The target is a bacterial plasmid stabilization system protein.

Target sequence: MAYKIIISPIAIQNIDNAVAYYTEEVNKKVAFDFLNDYKKTYKDLQKNPFYPFHDNNYRYLPFKKFPFIAFFLVDESSKTVFLNAVFNSHQNPDKIEKL

Starting nanobody, numbered sequentially along its chain: EVQLVESGGGLVQPGGSLRLSCAASGRRSIPLSMAWYRQAPGKGRELVAGIIGKSATKYADSVKGRFTISRDNAKNTLYLQMNSLRPEDTAVYYCAADKDNELSWLDEVDEDDYYWGQGTLVTVSS

All complexes described here were modelled, and the binding outcomes are predictions drawn from them rather than measurements.

The first variant changed the binder's Thr57 to Gln, in the CDR2 loop, and left predicted binding about the same. Threonine had only grazed the target's Lys28 and Phe32, whereas glutamine made a backbone hydrogen bond with Lys28. Elsewhere, the binder's Leu103 and Leu106 settled against target Lys39, and its Lys58 came away from target Phe32. These shifts brought no clear advantage, so the starting design remained the baseline.

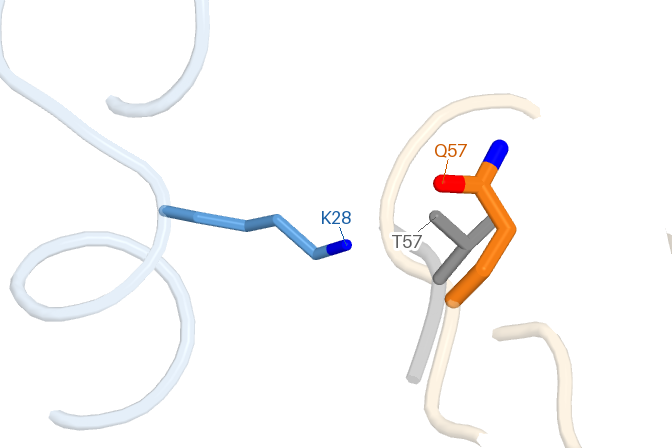
Thr57 to Gln beside target Lys28, with the old side chain in gray, the new one in orange and the target in blue. Dashes in these pictures mark polar contacts in a single prediction; the text counts only contacts that most of the models share.

Changing the same binder residue, Thr57, to Lys also made little difference to predicted affinity. Lysine formed a backbone hydrogen bond with target Lys28, while packing was lost between binder Lys58 and target Phe32, and between binder Asp107 and target Lys39. A long, flexible side chain seemed to be tolerated here with or without a charge, but the substitution was not kept.

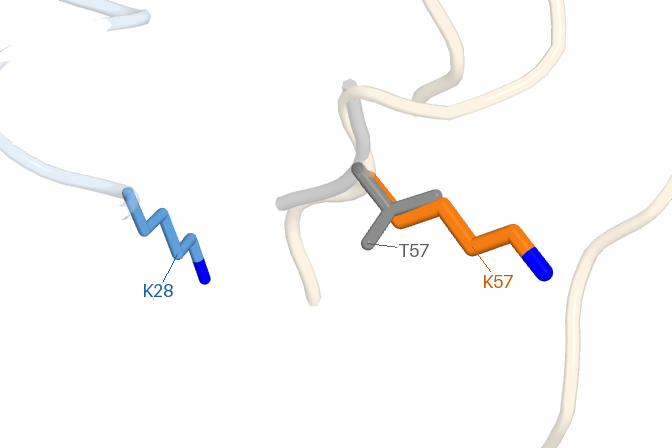
Thr57 to Lys, shown with target Lys28.

Lys54 to Arg, also in the binder's CDR2, was predicted to improve binding. Lysine had offered only a backbone hydrogen bond with target Asp16. Arginine kept that bond, lay against Asp16, formed a salt bridge with it and hydrogen-bonded to the neighboring Asn17. Some packing also shifted around target Lys39 and Phe32. Both side chains are positive, so the benefit probably came from geometry: arginine's broad guanidinium group can engage adjacent polar residues at once. This variant became the baseline.

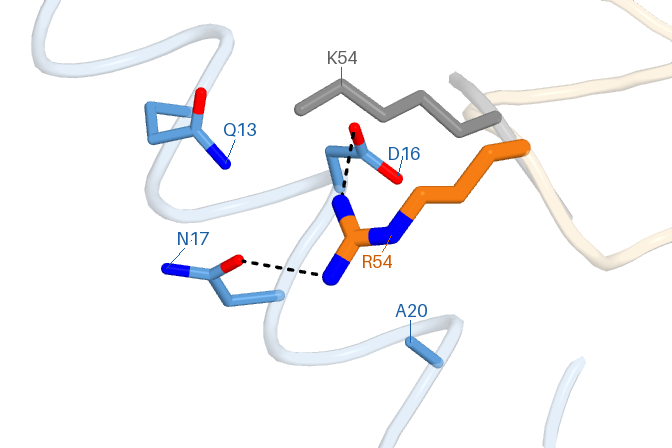
Lys54 to Arg, with target Gln13, Asp16, Asn17 and Ala20.

In the binder's CDR1, Leu32 to Glu caused a large predicted loss of binding. Leucine had rested on the target's Ile15 and Tyr38, and glutamate left both for Ile12. CDR2 gained contacts through Ser55 and Ala56, but Ile52 lost its hold on target Leu35, and Arg54 lost its packing on Asp16 and its bond to Asn17. The likely problem was a carboxylate on a hydrophobic patch, where it would shed water without finding a charged partner. Leu32 stayed.

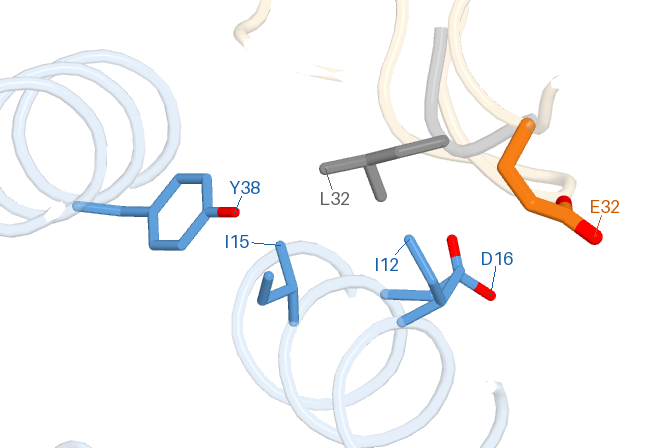
Leu32 to Glu among target Ile12, Ile15, Asp16 and Tyr38.

Predicted affinity fell when the binder's Arg54 was changed to Asn. Asparagine only brushed target Asp16, giving up the salt bridge, the packing and the hydrogen bonds that arginine had made with Asp16 and Asn17. Although an amide is a good hydrogen-bonding group, this one is uncharged and was probably held too close to the backbone to reach those partners.

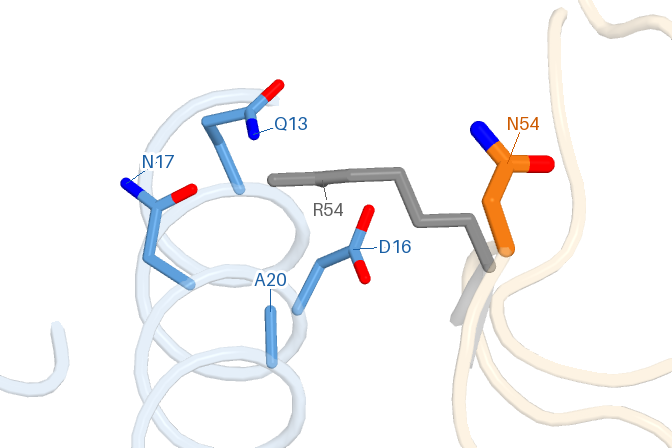
Arg54 to Asn, with target Asp16, Asn17 and their neighbors.

Ala56 to Leu, in the binder's CDR2, gave a predicted gain in binding. Alanine, with its lone methyl group, had packed only against target Phe32. Leucine kept that contact and extended to Val19, Lys28 and Ala31, all on helical parts of the target. It appeared to fill a largely nonpolar hollow, to which even a lysine can contribute through the hydrocarbon part of its side chain. Leu56 joined Arg54 in the baseline.

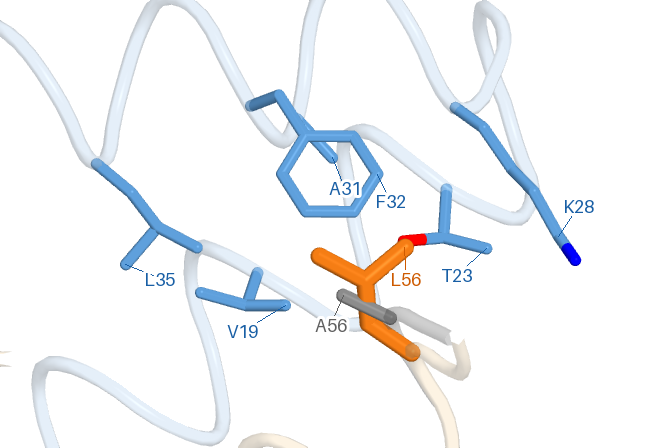
Ala56 to Leu among target Val19, Thr23, Lys28, Ala31, Phe32 and Leu35.

Next door in the binder, Thr57 to Trp was predicted to impair binding. In the current baseline, threonine made a hydrogen bond with target Lys28. Tryptophan replaced it with packing against the same residue, and binder Ser55 picked up a contact with target Ala20. Trading a polar bond for a bulky, rigid ring seemed a poor exchange at a site that had earlier accepted flexible glutamine and lysine.

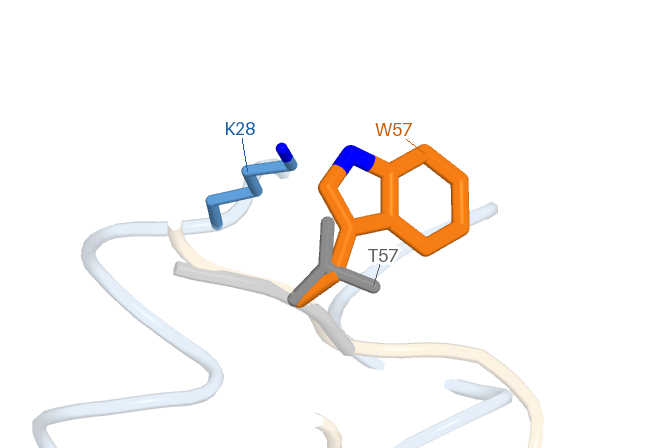
Thr57 to Trp next to target Lys28.

With the binder's Arg54 changed to Gln, predicted affinity dropped. Glutamine is longer than asparagine, yet it too made only glancing contact with target Asp16. Arginine's salt bridge and hydrogen bonds disappeared, as did the bond between binder Thr57 and target Lys28. Extra length on a neutral amide was apparently no replacement for the guanidinium group.

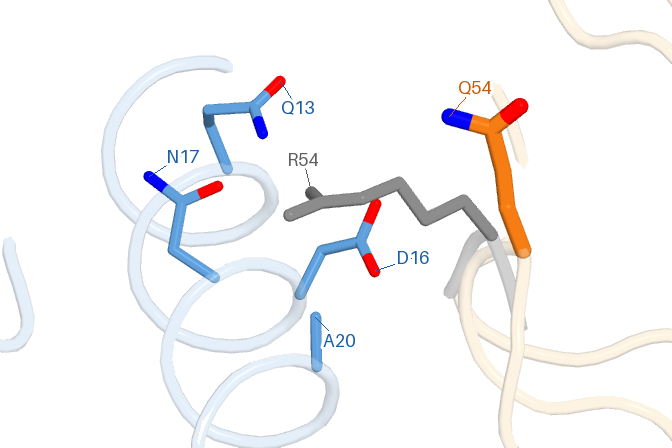
Arg54 to Gln, shown with target Gln13, Asp16, Asn17 and Ala20.

In the binder's CDR3, Asp100 to Asn left predicted binding essentially unchanged. Both residues made a backbone hydrogen bond with target Tyr42, and the other contacts held steady. Because asparagine nearly matches aspartate in shape, the result suggested that the negative charge itself mattered little here. The baseline kept Asp100.

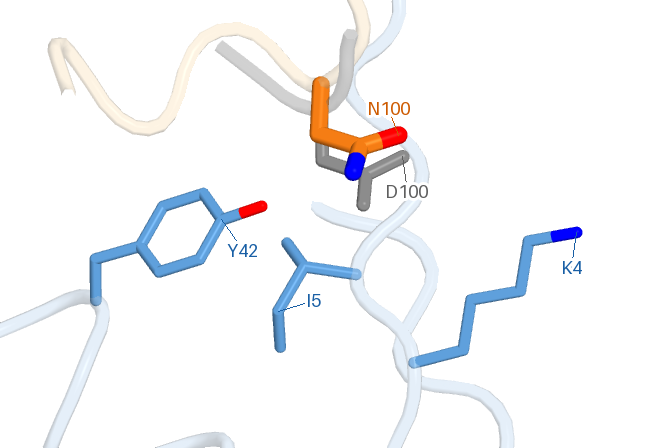
Asp100 to Asn, with target Lys4, Ile5 and Tyr42.

Ile52 to Leu, in the binder's CDR2, brought a predicted loss of binding. Isoleucine had leaned on target Leu35, and leucine touched both Leu35 and Phe32, so the contacts alone did not explain the result. The two isomers branch at different carbons, and isoleucine's shape may have supported the loop better. Ile52 was retained.

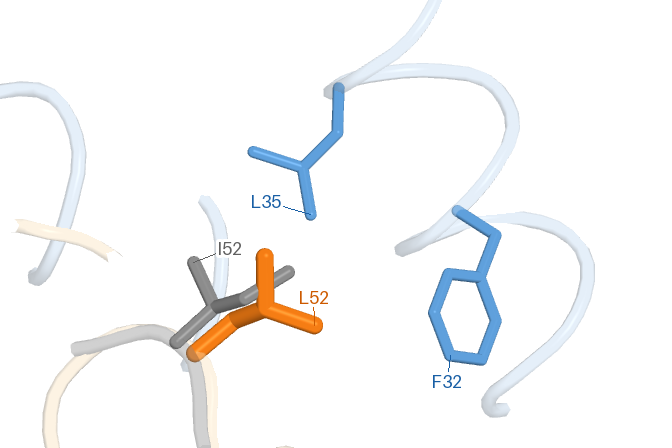
Ile52 to Leu beside target Phe32 and Leu35.

The variant that changed the binder's Arg54 to Tyr was predicted to bind less well than the baseline. Tyrosine scarcely reached target Asp16 and reproduced neither the salt bridge nor the hydrogen bonds with Asp16 and Asn17. Size and a polar tip were apparently not enough. Together with lysine, asparagine and glutamine, it pointed to a need for both the charge and the shape of arginine.

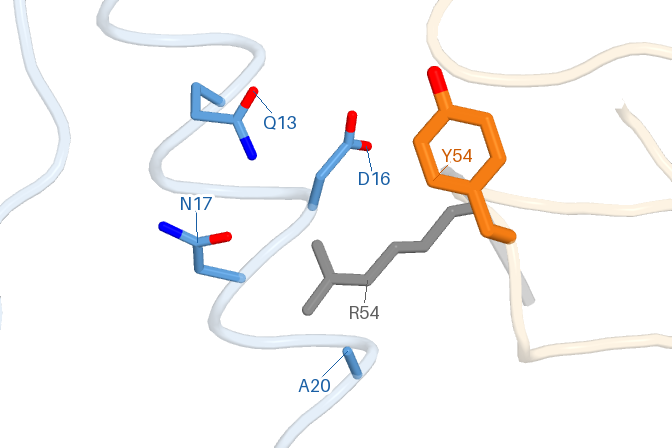
Arg54 to Tyr, with the target residues around Asp16 and Asn17.

Changing the binder's Leu56 to Val lowered predicted affinity. Valine still met target Val19 and Phe32 but no longer reached Lys28 or Ala31. Like alanine before it, it was suitably nonpolar but seemed too short to fill the available space, and leucine stayed in the baseline.

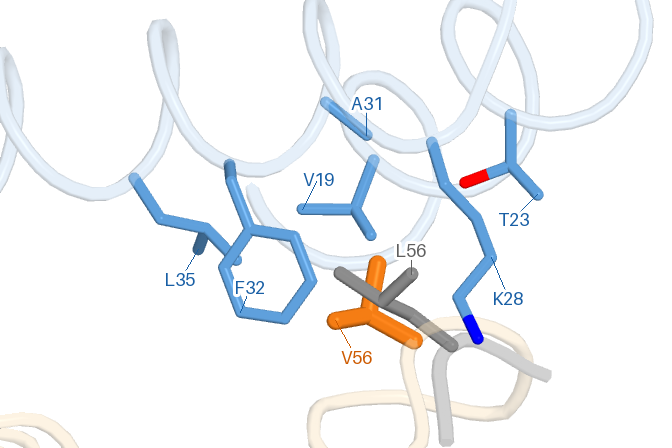
Leu56 to Val, with target residues including Val19, Lys28, Ala31 and Phe32.

Predicted affinity rose with Tyr114 to Leu, near the end of the binder's CDR3. Neither residue had a lasting contact with the target. Elsewhere, binder Ile52 gained packing against target Phe32, and binder Arg28 came close to target Lys4, a pairing of like charges that would not ordinarily help. The effect may have been indirect, through the way CDR3 sat against the rest of the nanobody, but the contacts did not establish a cause. Leu114 was carried forward with Arg54 and Leu56.

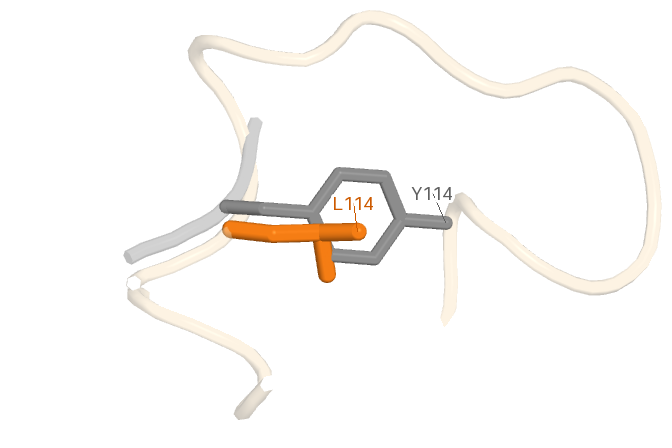
Tyr114 to Leu, with no target residue close enough to be drawn.

Asn101 to Val, in the binder's CDR3, was predicted to impair binding severely. Asparagine had made a backbone hydrogen bond with target Tyr38, while valine found no stable contact. Its neighbors let go too: Glu102 came off target Tyr42, and Leu103 lost both its packing and its backbone bond with target Lys39. New packing by binder Leu32 and Trp105 did not make up for this. Valine branches close to the backbone and restricts its angles, so it may have disfavored a loop shape that asparagine allowed.

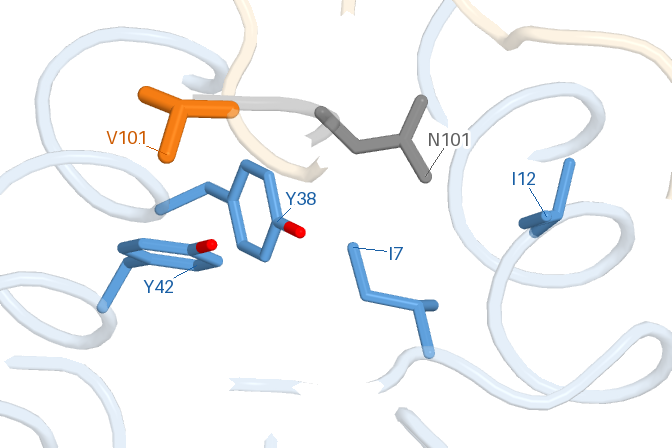
Asn101 to Val among target Ile7, Ile12, Tyr38 and Tyr42.

One position along the binder, Glu102 to Gly had no clear effect on predicted binding. Glutamate had lain against target Tyr42, and glycine only skimmed Tyr38, Lys39 and Tyr42. Binder Asp100 gained a hydrogen bond to Tyr42 and Arg28 moved away from target Lys4, while Leu103 lost its backbone bond with Lys39 and Leu106 left Phe32. These changes may have offset one another. The glutamate side chain looked dispensable, though the baseline kept it.

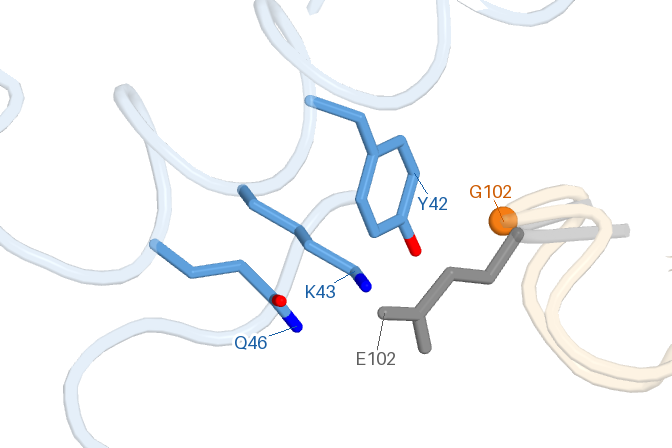
Glu102 to Gly, with target Tyr42, Lys43 and Gln46.

Back in the binder's CDR2, Leu56 to Phe left predicted affinity about level. Phenylalanine covered target Val19, Lys28, Ala31 and Phe32, as leucine had, and also reached Leu35. At the same time, binder Ile52 lost its contact with Phe32. The hollow seemed able to take an aromatic ring, perhaps at a neighbor's expense, and Leu56 remained in place.

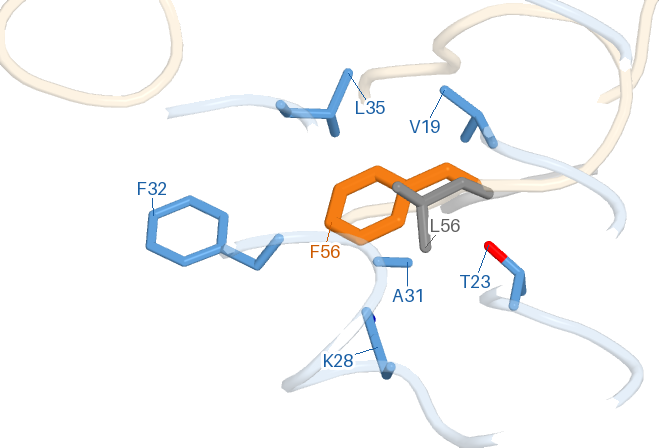
Leu56 to Phe among target Val19, Thr23, Lys28, Ala31, Phe32 and Leu35.

A predicted loss of binding followed Asp100 to Phe in the binder's CDR3. The backbone hydrogen bond with target Tyr42 survived, but the ring added no packing of its own. Binder Leu32 and Arg54 gained some packing and Arg28 drew away from target Lys4, whereas Ile52 left target Phe32 and Leu103 lost its backbone bond with Lys39. A large hydrophobic group with no surface to cover may have unsettled the loop.

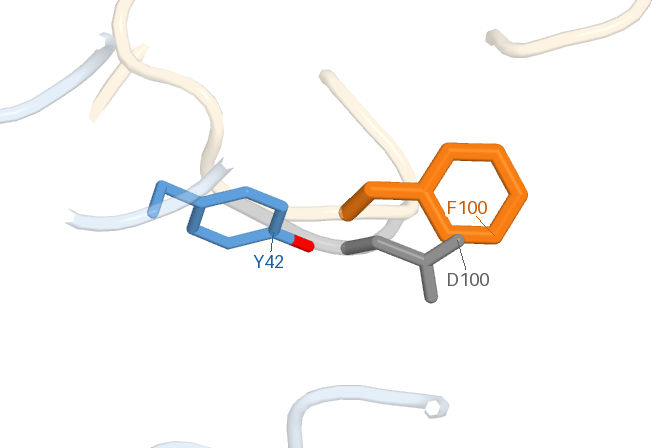
Asp100 to Phe beside target Tyr42.

Glu102 to Pro, in the same binder loop, reduced predicted affinity. Proline kept the contact with target Tyr42 and added one with Tyr38, but the flanking Asn101 and Leu103 lost their backbone hydrogen bond and their packing with Tyr38, respectively. Since glycine had been tolerated here, the missing glutamate was an unlikely cause. More plausibly, proline's ring constrained the backbone and displaced its neighbors.

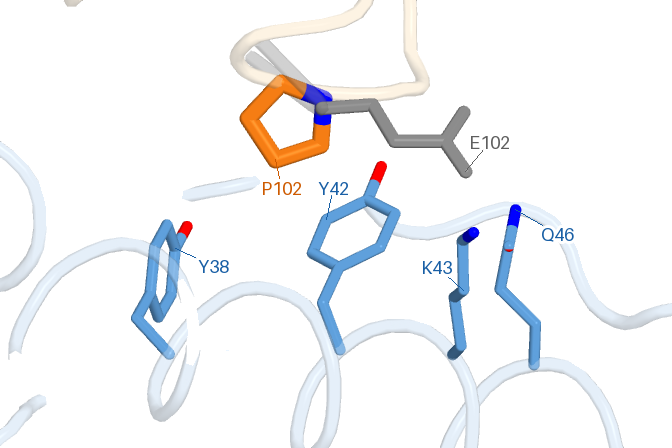
Glu102 to Pro, with target Tyr38, Tyr42, Lys43 and Gln46.

The binder substitution Asp100 to Ile was predicted to weaken binding. Isoleucine preserved the backbone hydrogen bond with target Tyr42 and added nothing new. As with phenylalanine, binder Ile52 came off target Phe32 and Arg28 moved away from target Lys4. The local contacts did not account for the outcome, but the series at this position suggested a preference for small polar residues over hydrophobic ones. Asp100 stayed.

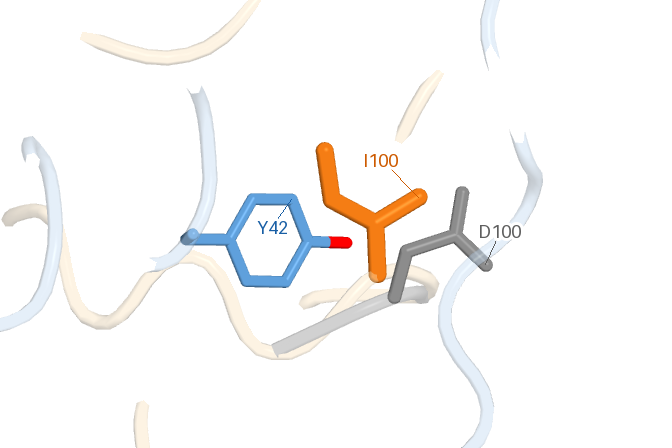
Asp100 to Ile, shown with target Tyr42.

The best design overall combined Lys54 to Arg, Ala56 to Leu and Tyr114 to Leu. It was predicted to bind far better than the starting nanobody, and its interface was modelled with confidence.

Final sequence: EVQLVESGGGLVQPGGSLRLSCAASGRRSIPLSMAWYRQAPGKGRELVAGIIGRSLTKYADSVKGRFTISRDNAKNTLYLQMNSLRPEDTAVYYCAADKDNELSWLDEVDEDDLYWGQGTLVTVSS

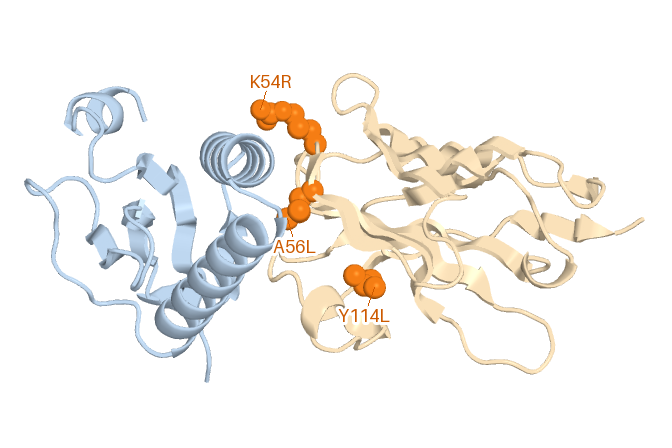
The whole final complex, with the target in pale blue, the binder in pale orange and the side chains that differ from the start (Arg54, Leu56 and Leu114) as orange spheres.

Against this target, the predictions favored a binder that covered the nonpolar faces of the helices and anchored itself at the polar Asp16 and Asn17. Binder position 54 supplied that anchor, and arginine outperformed lysine, asparagine, glutamine and tyrosine. Position 56 called for a hydrophobic side chain large enough to span target Val19, Lys28, Ala31 and Phe32, with leucine and phenylalanine doing about equally well and alanine and valine falling short. The models also preferred leucine to glutamate at binder position 32, against target Ile15, and isoleucine to leucine at position 52, against target Phe32 and Leu35.

Along the target's Tyr38, Lys39 and Tyr42, the predictions favored preserving the shape of CDR3 and its backbone hydrogen bonds. That meant a small polar residue at binder position 100 and asparagine at 101, with either glutamate or glycine at 102 and with Leu103 left lying across target Leu35, Tyr38 and Lys39. Away from the interface, leucine was preferred to tyrosine at binder position 114. The binder substitutions most worth avoiding, judging by the predicted losses, were glutamate at 32 and valine at 101, followed by hydrophobic residues at 100, proline at 102 and tryptophan at 57.